Client: My target is a STAS domain protein from a mine drainage metagenome: MDYEIIVDQDSVGTLRCQGRLTLPASGGFATVSDQMKATGCRTWIVDLSGVDFIDSAGMWTLLMMRDVVMQMNGRLTLSGAAGQVAKALRLTRFDDLIGVEP

The starting nanobody is: QVQLVESGGGLVQAGGSLRLSCAASGFTISNGIMAWYRQAPGKEREWVAAIIMASGGTRYADSVKGRFTISRDNAKNTVYLQMNSLKPEDTAVYYCNVIRFGPDGDIDRYWGQGTQVTVSA

How does it sit?

Consultant: All structures and binding effects here are computed, not measured, and may be mistaken. Numbering is sequential along each chain. In CDR1, N31 hydrogen-bonds to target S56, while CDR2 lies against target W60. In CDR3, F101 covers target I54, D55, S56, M59 and A88, and I99, I107 and R109 gather around target L91.

Client: Is it true that R109E would leave binding unaffected?

Consultant: No, predicted binding rises. Arginine puts a positive charge near target R93, whereas glutamate forms a salt bridge with it. Turning repulsion into attraction probably outweighs the lost hydrogen bond and packing at target L91. This candidate becomes the running best.

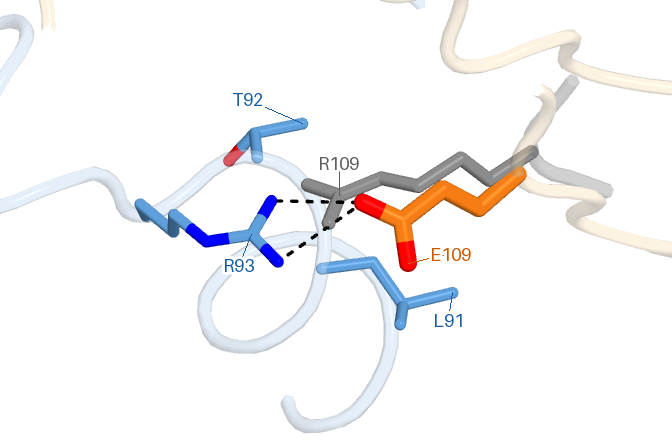
R109E beside target L91, T92 and R93, with the old side chain gray, the new one orange and target residues blue. Each close-up shows one of several predicted models, with close polar atoms joined by dashes; some don't hold up in repeat predictions, and the text doesn't count them.

Client: Imagine a candidate differing from the running best only by G32S and I99V. How would its affinity compare?

Consultant: Predicted affinity is higher, so both carry forward. Position 32 in CDR1 only grazes target S56 either way, and the smaller valine still meets target L91 and T92. Binder I33 and E109 gain packing on target L97 and L91 respectively. The fit may be closer, but neither substitution can take sole credit.

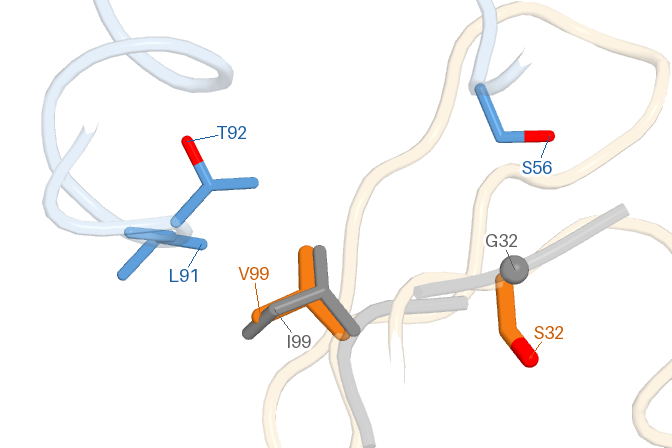
I99V and G32S with target S56, L91 and T92.

Client: If I52F, A54D and E109D were the only differences, would binding remain the same?

Consultant: Yes, it is predicted to stay about level, and the running best stands. In CDR2, phenylalanine adds contact with target M59 and L63, while D54 gives up target A57. The shorter D109 loses the salt bridge to target R93, so gains and losses may cancel.

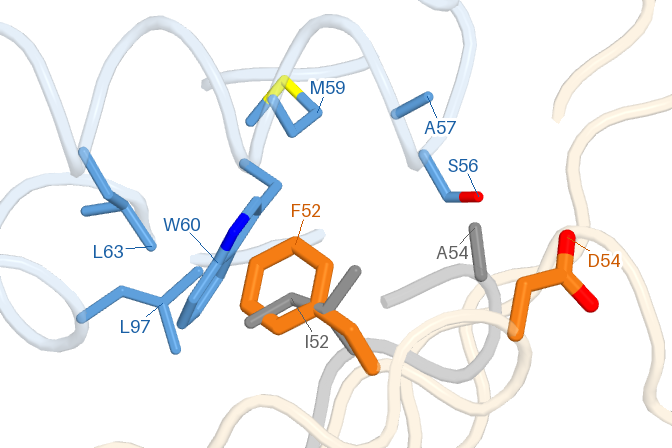
I52F and A54D with target A57, M59, W60 and L63.

Client: Would the nanobody bind better or worse after V99H?

Consultant: Worse, by the prediction. Histidine still meets target L91 and T92 and adds a hydrogen bond to the L91 backbone, but binder I107 loses its hold on target K87. The larger, polar ring seems to unsettle the rest of CDR3.

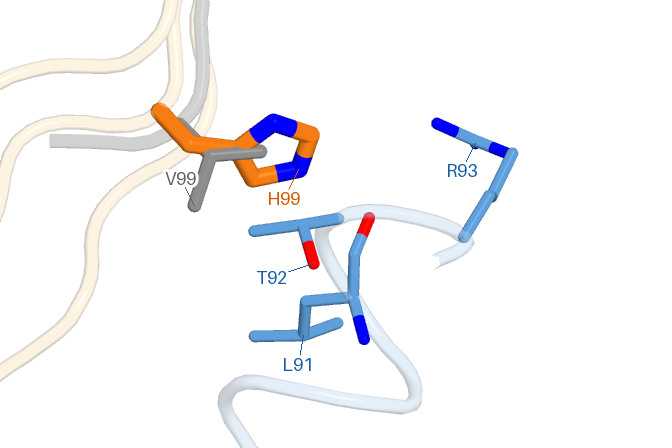
V99H with target L91, T92 and R93.

Client: What is your best estimate: does F101K strengthen, weaken or preserve binding?

Consultant: It weakens predicted binding greatly, and no reliable arrangement of the complex emerges. Phenylalanine covers a patch including target I54, M59 and A88, where a flexible, charged lysine is probably costly to bury.

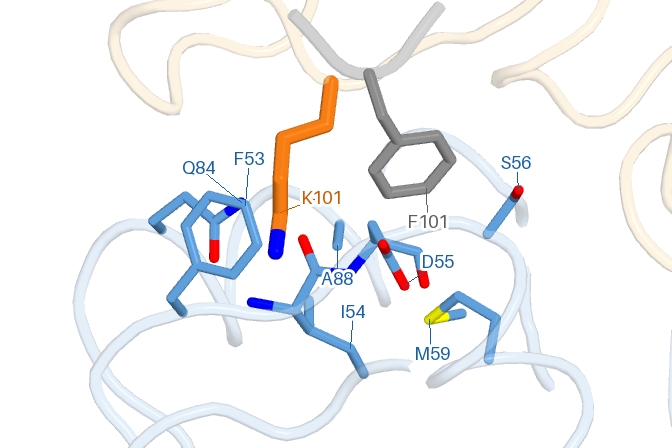
F101K, laid onto the earlier design's pose, with target I54, M59 and A88.

Client: If I107W went in, would the complex be more or less stable?

Consultant: Far less stable, as modelled. Isoleucine lies along target Q84, K87, A88 and L91. Tryptophan reaches across to target I54, D55, S56 and M59, giving up packing on K87 and L91, and binder N31 loses a hydrogen bond to target S56. The ring is probably too bulky for the original seat.

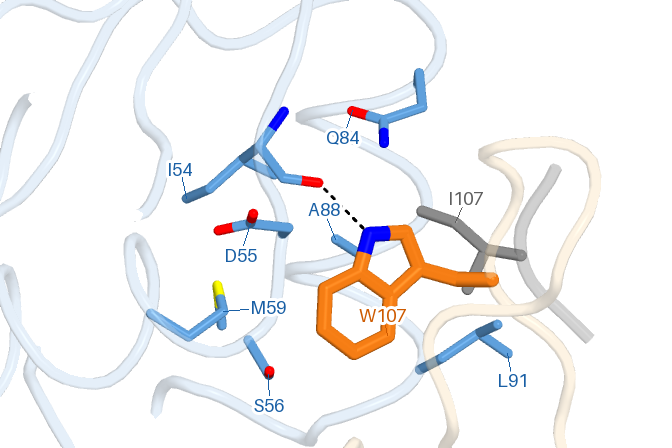
I107W with target I54, M59, Q84, A88 and L91.

Client: Would I52F, A54D and R59L together leave binding unaffected?

Consultant: No, predicted binding rises, and all three enter the running best. F52 rests against target M59, W60 and L63, while D54 makes little contact. Position 59, also in CDR2, trades target W60, L63 and a salt bridge with D67 for the hydrophobic L97 and V100. Framework W47 and K65 gain contact with target V100 and E101. Broader hydrophobic coverage may explain the gain, though no substitution is isolated.

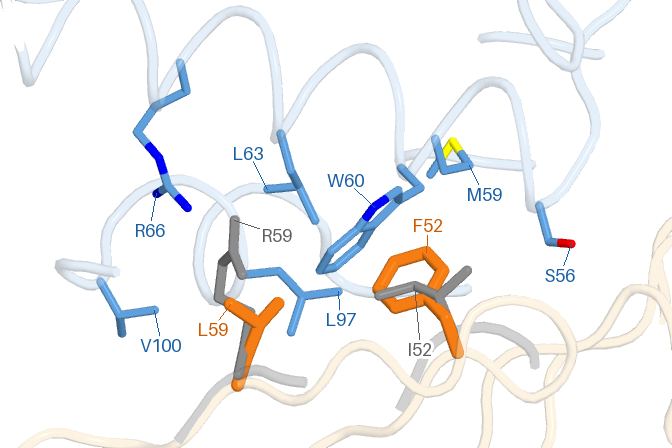
R59L and I52F with target M59, W60, L63, L97 and V100.

Client: Picture the running best with N31K, S55F and I107S. How would its affinity compare?

Consultant: Predicted affinity is much lower. K31 loses the hydrogen bonds to target S56, and S107 keeps the backbone hydrogen bond to target K87 but sheds isoleucine's packing. F55 in CDR2 gains target A57 and W60, apparently too little to compensate.

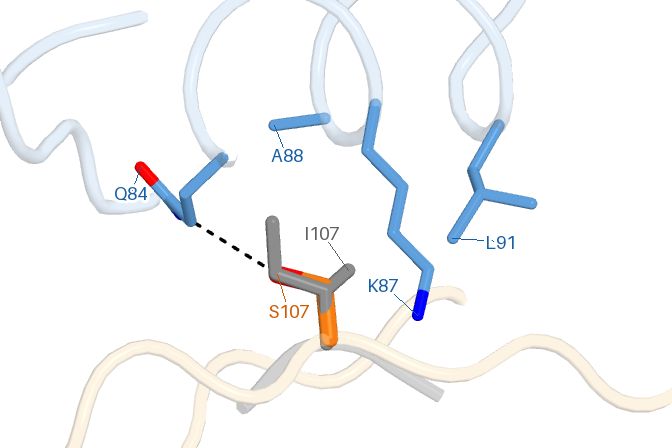
I107S with target Q84, K87, A88 and L91.

Client: If N31Y, F52L and I107N were the only differences, would binding stay the same?

Consultant: No, it is expected to fall sharply. The candidate cannot be placed with confidence, so its contacts are unknown. It alters an anchor in each CDR, those at target S56, W60 and L91, and blame cannot be apportioned.

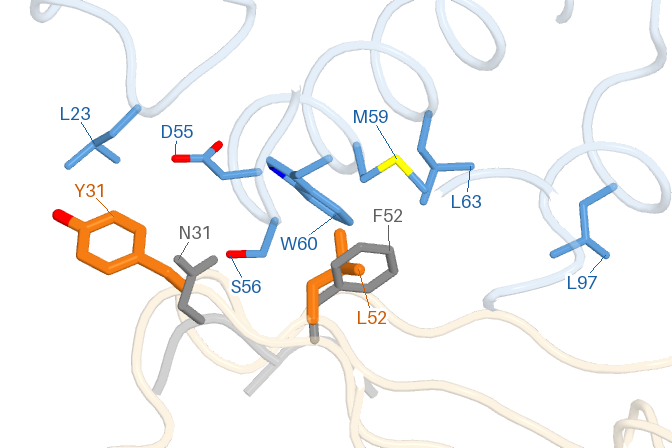
F52L and N31Y with target S56, M59, W60 and L63.

Client: Would it bind better or worse after F52L, L59R and V99I?

Consultant: Worse, the prediction suggests. L52 lets go of target M59 and L63. R59 regains the salt bridge to target D67, but sits near the like-charged R66 and leaves L97 and V100. I99 keeps valine's partners, so the contacts point tentatively to CDR2.

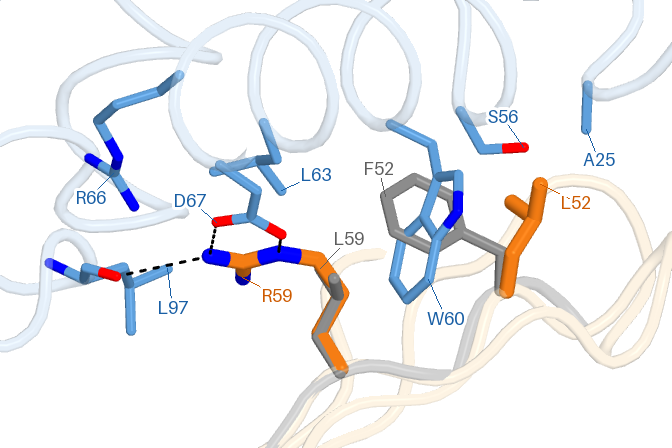
L59R and F52L, with the old binder laid onto the new pose, beside target W60, L63, R66 and D67.

Client: Do you estimate that S55A, F101G and G102L strengthen, weaken or preserve binding?

Consultant: They weaken it greatly, by the computed estimate. A55 meets target W60, but neither G101 nor L102 holds a steady contact. Removing the ring from target M59 and A88 is the likeliest cause, in keeping with F101K.

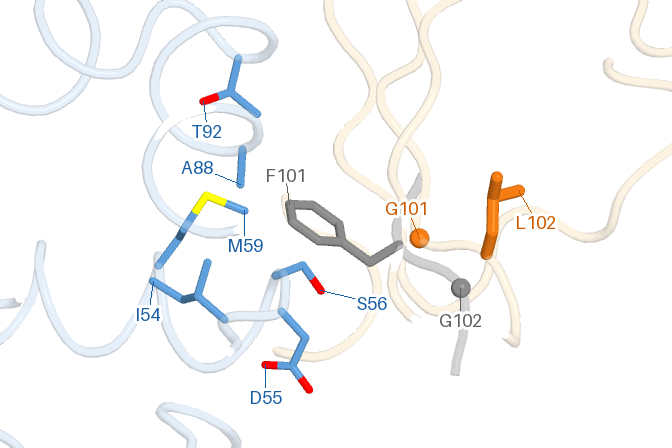
F101G and G102L with target D55, S56, M59 and A88.

Client: With L59K and V99T, would the complex be more or less stable?

Consultant: Less stable, as predicted. Lysine, like arginine, pairs with target D67 and abandons L97 and V100. Threonine keeps target T92 but loses L91. Both replace a hydrophobic side chain with a more polar one, and either could be responsible.

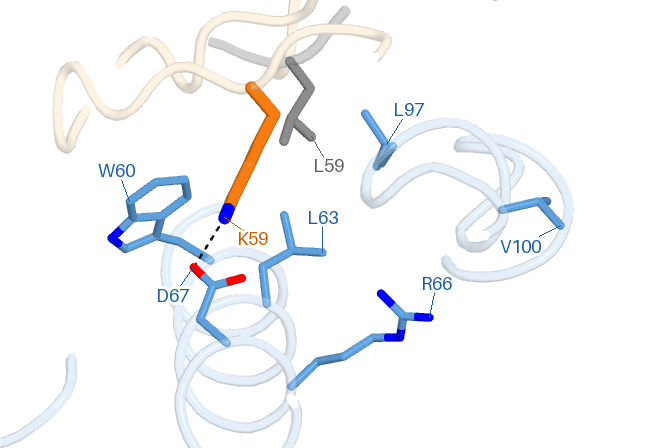
L59K with target W60, D67, L97 and V100.

Client: Is it true that F52K would leave binding unaffected?

Consultant: No, predicted binding drops. Lysine stays on target W60 but exchanges M59 and L63 for S56 and A57. Binder W47 and L59 also lose target V100 and L97 respectively, suggesting that the ring helps seat this whole side.

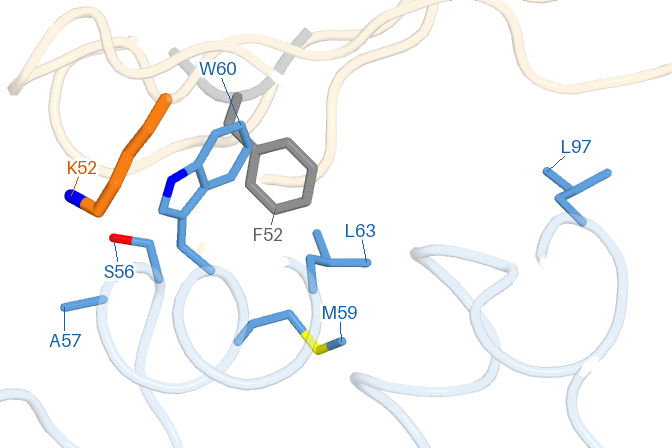
F52K with target S56, A57, M59, W60 and L63.

Client: Imagine only F52I and F101N changing. How would affinity compare?

Consultant: It is predicted to be far lower, with no trustworthy pose to inspect. Both aromatic rings on target M59 disappear. Earlier running bests tolerate I52, so suspicion falls mainly on the small, polar N101.

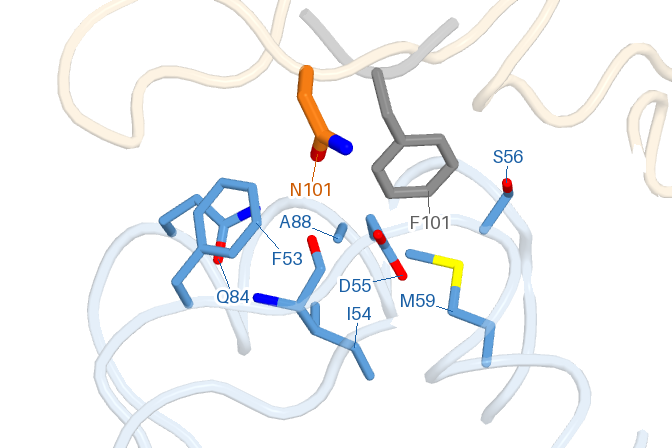
F101N with target D55, S56, M59 and A88.

Client: If D54A, S55M and V99Y were the only differences, would binding hold steady?

Consultant: No, modelled binding decreases steeply. A54 and M55 add packing around target A57, and Y99, like histidine, hydrogen-bonds to the target L91 backbone. However, binder F101 loses target A88, and framework Y37 loses target R93. Crowding at position 99 is a plausible cause.

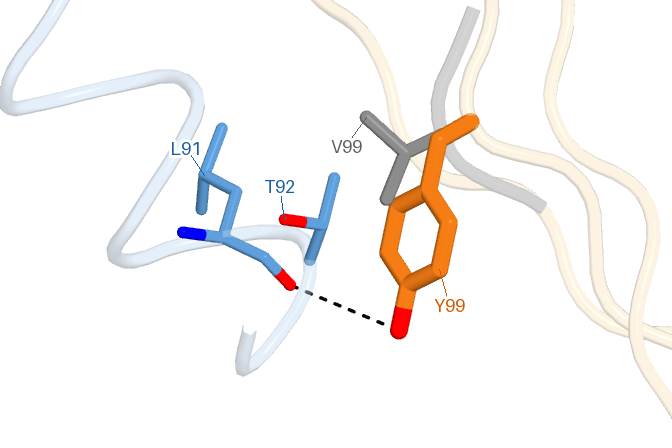
V99Y with target L91 and T92.

Client: Would it bind better or worse after N31Y, G57F and I107T?

Consultant: Much worse, by the prediction. F57 in CDR2 gains target W60 and L63, but Y31 forfeits the hydrogen bonds to target S56. T107 hydrogen-bonds to target Q84 while losing packing on Q84, K87 and L91. The losses apparently dominate.

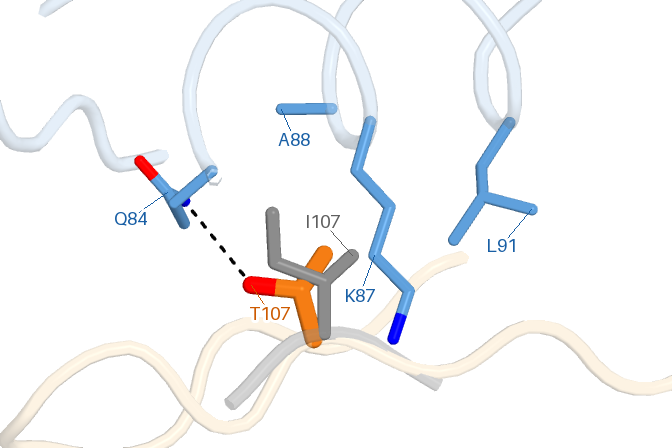
I107T with target Q84, K87, A88 and L91.

Client: Which design is best overall?

Consultant: The candidate carrying G32S, I52F, A54D, R59L, I99V and R109E, which has a confidently modelled interface and is predicted to bind far better than the start: QVQLVESGGGLVQAGGSLRLSCAASGFTISNSIMAWYRQAPGKEREWVAAIFMDSGGTLYADSVKGRFTISRDNAKNTVYLQMNSLKPEDTAVYYCNVVRFGPDGDIDEYWGQGTQVTVSA

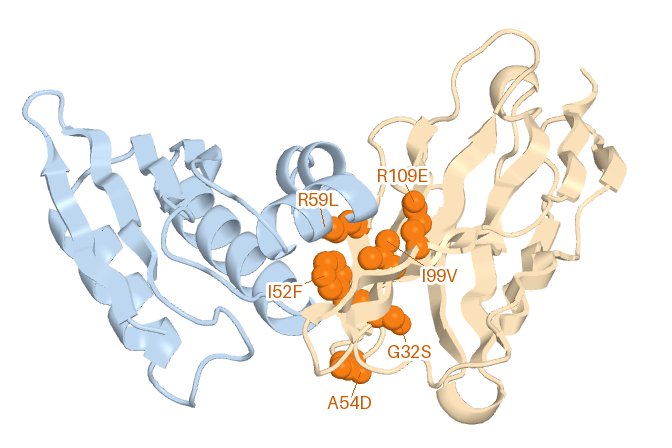
The whole final complex, with the target pale blue, the binder pale orange and side chains that differ from the start as orange spheres.

Client: So what does this target want from a binder?

Consultant: The predictions favor hydrophobic side chains of fitting size. In CDR3, that means aromatic F101 on target M59 and A88, aliphatic I107 along target K87 and L91, and compact V99 on target L91 and T92. In CDR2, they favor F52 on target M59, W60 and L63, with L59 toward target L97 and V100. Polar support comes from E109 opposite target R93 and N31 at target S56, though the cases for N31 and L59 rest on combined substitutions.

They disfavor positive charge at binder positions 52, 59, 101 and 109, rings at 99, removal of the ring at 101, and either bulky or small polar residues at 107. A new hydrogen bond or salt bridge appears a poor trade when it displaces this hydrophobic core.